# An antibody Fv against coral CIAO1

Aspartate stood out at this site, occurring four times in a row in one loop beside a stretch of strands mixing glutamates with nonpolar side chains. The target was the probable cytosolic iron-sulfur protein assembly protein CIAO1 homolog, isoform X1, from Acropora millepora. All structures were modelled, and all effects on binding were predicted from those models rather than measured.

Target sequence: MSGCLALLQTLKGHQDRIWSLSWNPSGTLLASCSGDKTIRVWGKEDDQWVCKTILEDGHQRTIRSVDWSPSGTCLASASFDATVCIWDNNSGEFESNATLEGHENEVKSVAWSPSGSLIATCGRDKSVWIWEVQEDNEYECASVLHSHSQDVKRVTWHPNKEILASCSYDDTIKFYKEDDDDWSCFDTLEGHEATVWAISFDSTGDKLGAS

Starting Fv: VH: EVQLQESGPSLVKPSQTLSLTCSVTGDSIIDKSLSWIRKFPGNKLEYMGYIIGYGYTFYHPSLKSRISITRDTSKNQYYLQLNSVTTEDTATYYCARSRGYYWGQGTSVTVSS VL: DIVLTQSPATLSVTPGDSVSLSCRASQSVPKFFHWYQQKSHESPRLLIKYASELVSGIPSRFSGSGSGTDFTLSINSVETEDFGMYFCQQRRVGLHTFGGGTKLEIK

Predicted structure:
């Protein structure tokens, strides 16, 4: 009756399932990733959303997750080809400038930390990887965490602290923090509590319940 | 309290393999990192490499052809192997956790015929 | 390789003096720059991380500064327990190097 959402526009172009969306920090660009192995970047022209560019040739399989860096200058993409690509827009066009390798199976989620200094990745190998963002488009693996007993389906950062959350098909949510340059799991939500937490998490995207 | 202790031979002949153990007490190593660092006569420190979860390793390029870092989580131990040693590998060898927050006591190794 | 050059090689001081130890990198290094102390017959001890962050439990008379290629460790009012070796370290991707050290000794 009132206060409902209204459809503004339908964006078409991808040739397969769309798995994930990400807004740039300013809210002016939307990134989408798909089973067609591409990322599309959408923006407004003349009060209409249009595809501004298509990022292709970085991945050999489905792109499952995409995320903007906090600066808005980079995208990270996670793929079923076991890699993560970093796409840099500093030259005015997005170019693949790094590939993060190490996962032994499908990568299902990628997330930049709020400071932009870290990237978290996770996937079918049941691991969570934490990468340090170095200067000159270099990335160093800082930690590999094997706390989950099943595929890890998503990672997300606390909006204001360097606290990472992961959720898995093992019906848990796990929380990680850094101590003395090492990362470790410090809390686990299980069963019914984990299910409720995952729902709240998915609906807001920006909040961790415990922090 | 986390403690690290290096152990192994104090004398190794040239061309042989140096093998050292780092034993960790007070915490599990399953999700932790460990570095091997050596100090030459003359007080020069050299970072050799490190290992993180699931045995993923990073070696200094000058050593990568002859170094191996491994671990055994059931024994809570890390291992260093350095092949084809020479007298220039004479040093005190340290294991260090968290890339330098916790250091073992060090073990002196002499390479001599 | 990134070379870290520490100066002076030896610094002789009287307790109560304030000192500065220099570390210069052959090329710019990221924020992953650290200072260690090693006393006689002891293992290295981390003092300063990320160029300027004092490690928990280290006395406040220690401080660090600098960026890019030039870094400084300062000790305000040296105490007798501070004598020993001081090393800088950088850890850029896959290449972790130490400086040659500065010996702080009693005059």
């Amino acid at each position: 009756m009132s206060g409902c959402l209204a459809l503004l526009q339908t964006l078409k172009g991808h040739q397969d399932r769309i798995w994930s969306l990400s807004w740039n920090p300013s809210g002016t660009l939307l990134a989408s990733c798909s089973g067609d192995k591409t990322i599309r970047v959408w923006g407004k022209e003349d009060d209409q959303w249009v595809c501004k560019t298509i990022l292709e040739d970085g991945h050999q399989r489905t792109i499952r997750s995409v995320d903007w860096s906090p600066s808005g200058t980079c995208l990270a993409s996670a793929s079923f080809d076991a890699t993560v690509c970093i796409w840099d827009n500093n030259s005015g066009e997005f170019e693949s400038n790094a590939t993060l390798e190490g996962h032994e199976n499908e990568v299902k989620s990628v997330a930049w930390s709020p400071s932009g200094s870290l990237i978290a990745t996770c996937g079918r190998d049941k691991s969570v990887w934490i990468w340090e963002v170095q200067e000159d488009n270099e990335y160093e693996c800082a930690s590999v965490l094997h706390s989950h007993s099943q595929d890890v389906k998503r990672v997300t950062w606390h909006p204001n602290k360097e606290i990472l959350a992961s959720c898995s098909y093992d019906d848990t949510i796990k929380f990680y923090k850094e101590d003395d340059d090492d990362w470790s799991c410090f809390d686990t939500l299980e069963g019914h509590e984990a299910t409720v937490w995952a729902i709240s998490f998915d609906s807001t995207g920006d909040k961790l319940g415990a922090s | 309290e986390v403690q690290l202790q290096e152990s192994g031979p104090s004398l190794v002949k040239p061309s042989q393999t140096l093998s050292l153990t780092c034993s960790v007490t007070g915490d599990s190593i399953i999700d932790k990192s460990l570095s091997w660092i050596r100090k030459f006569p003359g007080n020069k420190l050299e970072y050799m490499g490190y290992i993180i979860g699931y045995g993923y390793t990073f070696y200094h390029p000058s050593l990568k052809s002859r170094i191996s870092i491994t671990r055994d989580t059931s024994k809570n131990q890390y291992y260093l192997q350095l092949n084809s040693v020479t007298t220039e590998d004479t040093a005190t060898y340290y294991c260090a956790r968290s890339r330098g927050y916790y250091w073992g006591q060090g073990t002196s190794v002499t390479v001599s015929s | 390789d990134i070379v870290l050059t520490q100066s002076p090689a030896t610094l002789s001081v009287t307790p109560g003096d304030s000192v500065s130890l220099s570390c210069r990198a052959s090329q710019s290094v990221p924020k992953f720059f650290h200072w260690y102390q090693q006393k006689s017959h002891e293992s290295p001890r981390l003092l300063i991380k990320y160029a300027s962050e004092l490690v928990s439990g280290i006395p406040s008379r220690f401080s660090g500064s600098g960026s890019g290629t030039d870094f400084t460790l300062s000790i305000n009012s040296v105490e007798t327990e501070d004598f020993g070796m001081y090393f800088c370290q950088q850890r850029r991707v896959g290449l972790h190097t130490f400086g040659g050290g500065t010996k702080l000794e009693i005059k």

HC and LC mark the binder's heavy and light chains, each numbered sequentially rather than by an antibody scheme. Each round began from the incumbent, the best design up to that point.

## Round 1

HC G53R + HC Y102R seemed to diminish predicted affinity. In CDR-H2, G53 had grazed target V144 and H146, while Y102 in CDR-H3 had hydrogen-bonded to target D180. The variant had no reliable pose, so neither arginine could be assessed. The incumbent stayed.

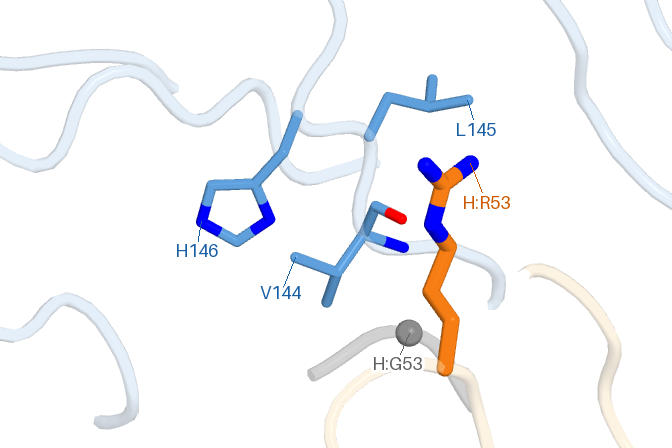
HC G53R near target V144, L145 and H146, with the old side chain gray, the new one orange and the target blue. The close-ups each come from a single predicted structure, whose polar contacts are dashed; the discussion ignores those that don't recur across predictions.

## Round 2

The HC S98T + LC H96Y variant was predicted to perform far worse than the incumbent. S98 in CDR-H3 had hydrogen-bonded to target D182 and the D180 backbone, and H96 in CDR-L3 had brushed target E140. Both replacements added bulk, but without a dependable pose the cause remained open. Neither was kept.

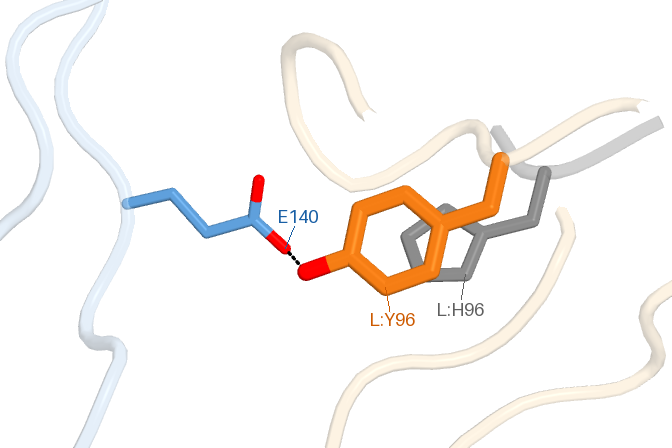
LC H96Y beside target E140.

## Round 3

For HC Y54W + LC F32I, the computed outcome was strongly negative for binding. Y54 in CDR-H2 had rested on target H146, and F32 in CDR-L1 on target E132 and Q134. The variant could not be placed with confidence, which left the loss unexplained, and the pair was dropped.

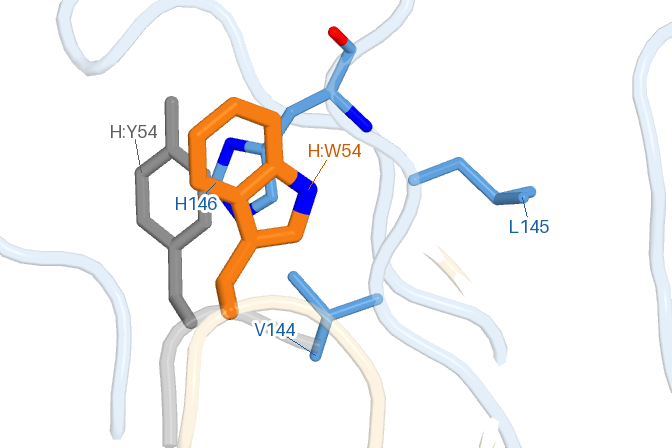
HC Y54W, overlaid on the earlier design's pose, near target V144, L145 and H146.

## Round 4

The thing to know about HC I52V was that it greatly strengthened the predicted interaction. Like isoleucine, the valine in CDR-H2 lay against target C141 and V144. HC S98 gained a hydrogen bond to the target D181 backbone and HC Y101 one to D180, while LC R91 lost its salt bridge to target E132. Removing one carbon may have let the Fv settle better while preserving the nonpolar contact. This variant became the incumbent.

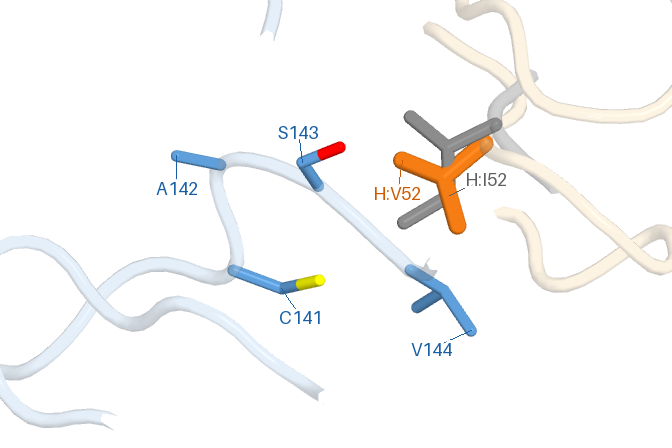
HC I52V against the target strand from C141 to V144.

## Round 5

HC S33Q + HC V52I rendered the modelled binder less sticky toward the target. S33 in CDR-H1 had lightly touched target A142 and D182, whereas glutamine found no steady partner. Isoleucine spread across target C141 through V144, but the two hydrogen bonds gained in round 4 disappeared. Broader contact evidently did not guarantee a better fit, although glutamine may have shared the blame. Valine and serine stayed.

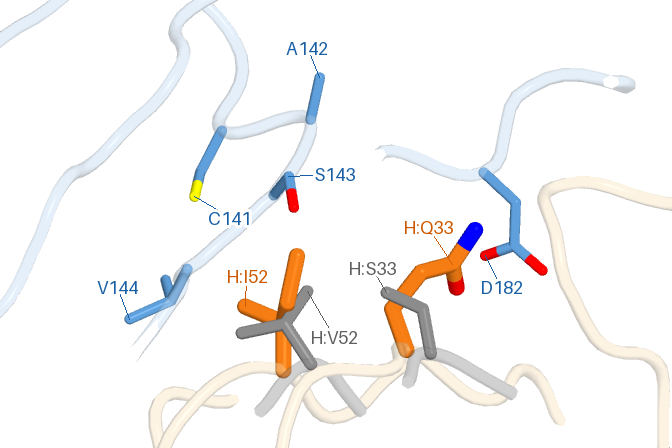
HC S33Q + HC V52I with target C141 through V144 and D182.

## Round 6

HC G53W seemed to diminish predicted affinity sharply. Glycine had only skimmed target V144, and the tryptophan variant yielded no trustworthy pose. Taken with round 1, this suggested that the position had little room for a large side chain or needed glycine's backbone freedom. Glycine was retained.

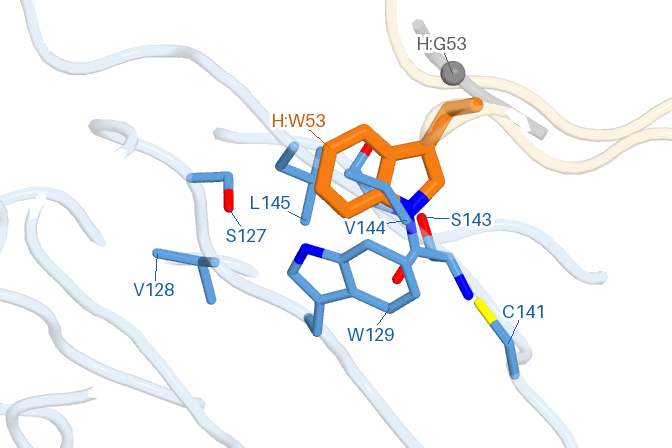
HC G53W, overlaid on the earlier design's pose, near target W129, S143, V144 and L145.

## Round 7

The HC Y101D variant performed far worse than the incumbent in the predictions. This CDR-H3 tyrosine had lain against target D180 and D181 and hydrogen-bonded to D180. No convincing pose emerged, but placing a carboxylate beside the aspartate run would plausibly cause repulsion, besides removing the ring. Tyrosine stayed.

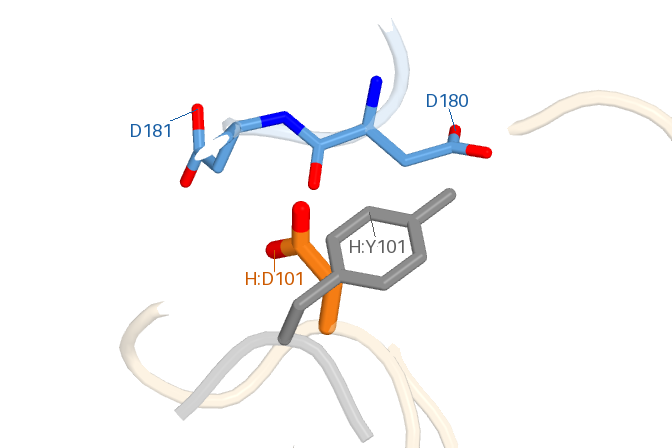
HC Y101D beside target D180 and D181.

## Round 8

HC G55R + LC V93G came out positive for computed binding. In CDR-H2, G55 had lacked a steady contact, and arginine just reached target E104. In CDR-L3, V93 had contacted target Y139 and E140 and made a backbone hydrogen bond to Q134, which glycine only grazed. Target H146 traded its hydrogen bond with HC Y54 for one with HC D31.

Added positive charge or a more flexible loop may have helped, but the contacts did not clearly explain the gain. Both substitutions entered the incumbent.

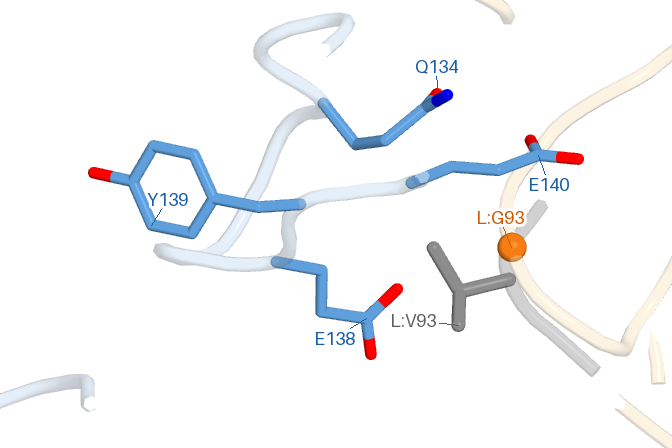
LC V93G near target Q134, E138, Y139 and E140.

## Round 9

The main point about LC F32L was that it weakened the predicted interaction. Phenylalanine had covered target E132 and Q134, whereas leucine reached only Q134. Neighbouring LC K31 also lost its links to target S117 and E162. The broad ring probably spanned this strand better than a branched aliphatic chain, and it was kept.

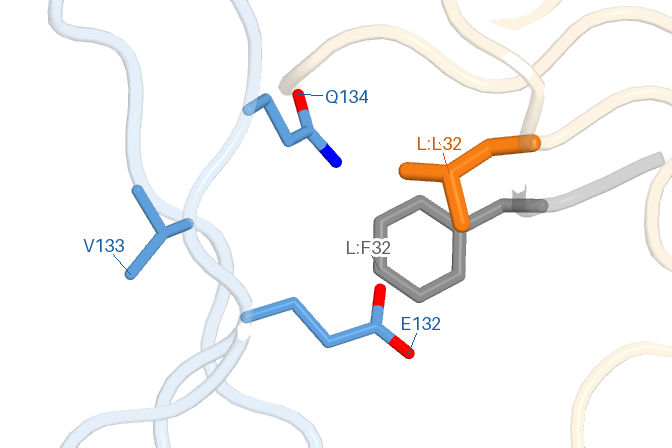
LC F32L against target E132, V133 and Q134.

## Round 10

HC R55H + LC K49G left the modelled binder no more or less sticky. Histidine skimmed target E104 much as arginine had. Framework K49 had formed a salt bridge to target D180 and a hydrogen bond to the D179 backbone, both lost with glycine. New salt bridges from HC R97 to target D182 and HC R99 to target E140 may have compensated. The incumbent was unchanged.

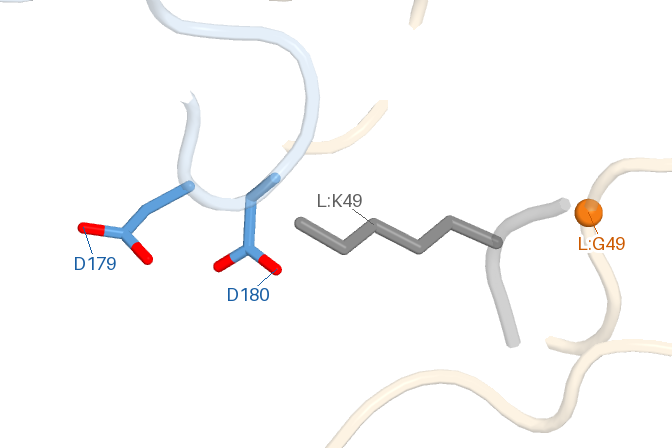
LC K49G beside target D179 and D180.

## Round 11

HC V52I + HC Y101R seemed to leave predicted affinity intact. Isoleucine contacted the same target residues as valine: C141, S143 and V144. Arginine replaced tyrosine's packing against target D180 and D181 with salt bridges to both, while still lying against D180. Favorable charge might have offset a cost from isoleucine, but arginine was not tested alone. Neither was adopted.

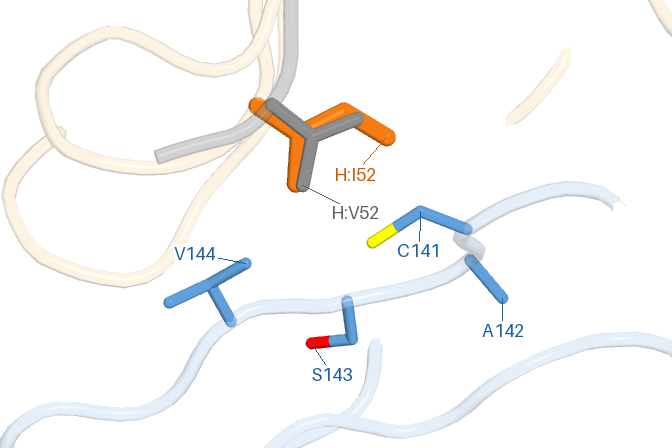
HC V52I against target C141 through V144.

## Round 12

The LC F32D variant was predicted to perform worse than the incumbent. The ring's contacts with target E132 and Q134 gave way to a carboxylate close to the like charge of E132. Lost coverage, as with leucine, and added repulsion offered a likely explanation. Phenylalanine again stayed.

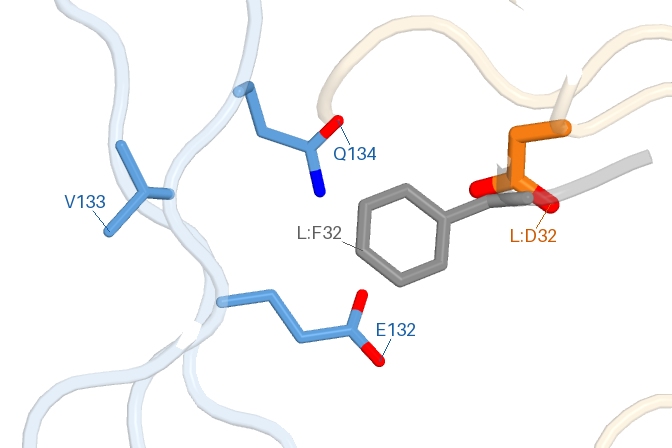
LC F32D near target E132, V133 and Q134.

## Round 13

For HC Y101D + LC G93T, the computed effect on binding was strongly negative. Aspartate still touched target D180 and D181 and hydrogen-bonded to the D181 backbone, but sat close to that residue's negative charge. Threonine, where glycine had barely met the target, contacted E138 and made a backbone hydrogen bond to Q134. Round 7 pointed to aspartate as the likelier liability, leaving threonine's effect unknown. Both were discarded.

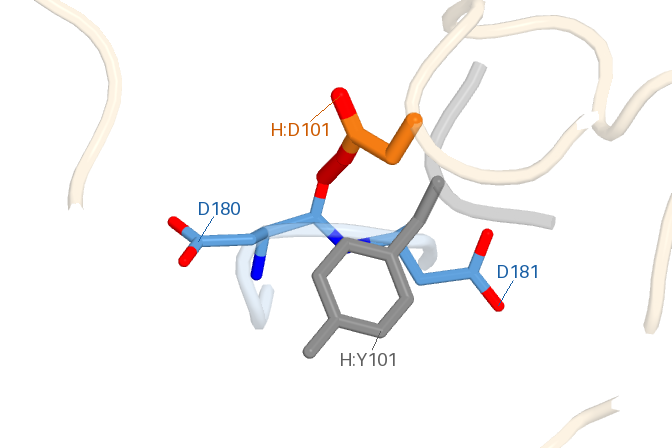
HC Y101D against target D180 and D181.

## Round 14

The notable thing about HC Y54R + LC P30G was that the pair strengthened the predicted interaction. Y54 no longer had a steady contact, and arginine formed a salt bridge with target E104. In CDR-L1, proline had leaned on target E135, whereas glycine hydrogen-bonded to it through the backbone. LC S28 also gained a hydrogen bond to E135, though HC R99 lost its salt bridge to target E132.

Charge pairing and a freer backbone were both plausible contributors and could not be separated. Both were carried into the new incumbent.

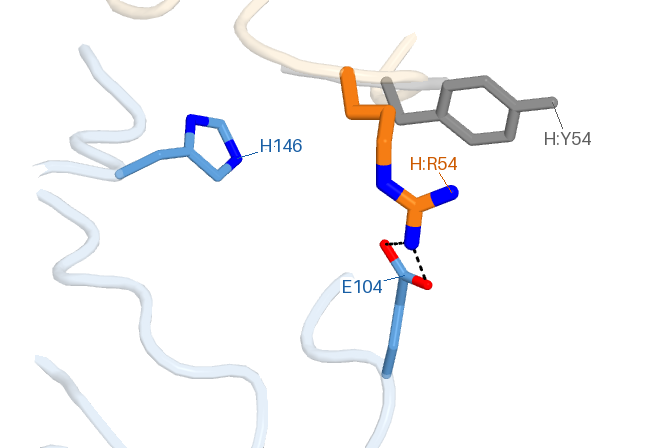
HC Y54R near target E104 and H146.

## Round 15

HC S33H + LC R92K made the binder about as sticky as before in the models. Serine had brushed target D182, and histidine instead hydrogen-bonded to target E140, while HC Y50 lost its own bond to E140. In CDR-L3, lysine kept arginine's salt bridge to target D136 but only packed against E138, losing the second bridge. Gains and losses apparently balanced, and the incumbent stood.

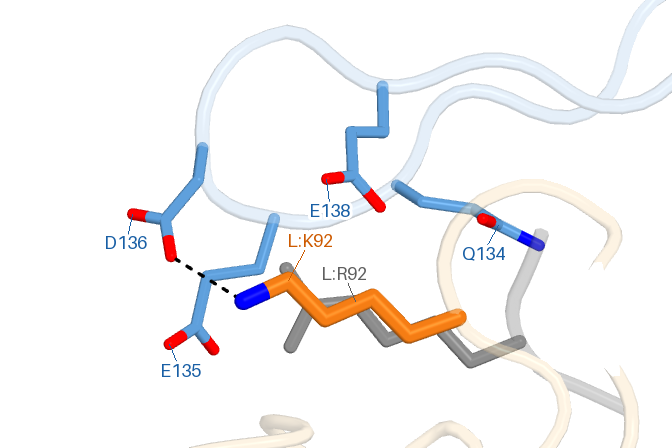
LC R92K near target Q134, E135, D136 and E138.

## The resulting design

The best design was the round 14 variant, carrying HC I52V + HC Y54R + HC G55R + LC P30G + LC V93G. It had a confidently modelled interface and was predicted to bind far better than the starting Fv.

Final Fv: VH: EVQLQESGPSLVKPSQTLSLTCSVTGDSIIDKSLSWIRKFPGNKLEYMGYIVGRRYTFYHPSLKSRISITRDTSKNQYYLQLNSVTTEDTATYYCARSRGYYWGQGTSVTVSS VL: DIVLTQSPATLSVTPGDSVSLSCRASQSVGKFFHWYQQKSHESPRLLIKYASELVSGIPSRFSGSGSGTDFTLSINSVETEDFGMYFCQQRRGGLHTFGGGTKLEIK

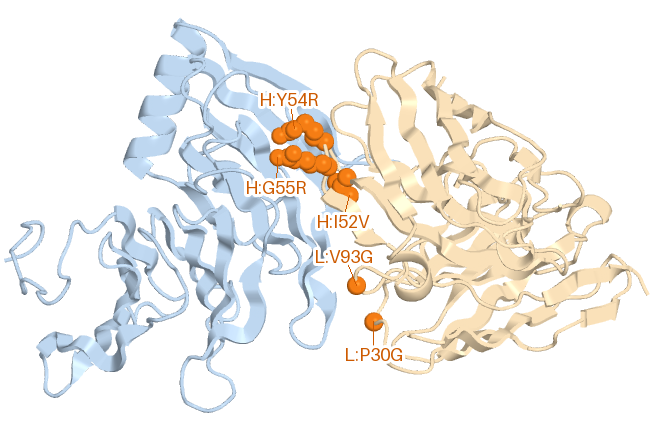
The whole final complex, with the target pale blue, the binder pale orange and side chains differing from the start as orange spheres.

## What the predictions favored

The predictions favored positive charge facing the target's acidic residues. In the final model, HC R54 and R55 paired with target E104, HC R97 with D181, HC R99 with E178, LC K49 with D180, and LC R92 with D136 and E138. Not every bridge appeared essential, since variants lacking those of LC K49 or one from LC R92 held level.

On the strands, the models favored a compact valine at HC 52 against target C141, S143 and V144, the clearest gain from a single substitution. They also preferred phenylalanine at LC 32 over target E132 and Q134. HC Y56 lay against target W129 and W131 but was never varied. Glycines at LC 30 and 93 made backbone hydrogen bonds to target E135 and Q134, though each arrived alongside an arginine and earned no separate credit.

Against the aspartate run, HC 101 suited tyrosine and possibly arginine. The predictions argued against aspartate at HC 101 or LC 32, trading the LC 32 ring for leucine, and putting a bulky side chain at HC 53.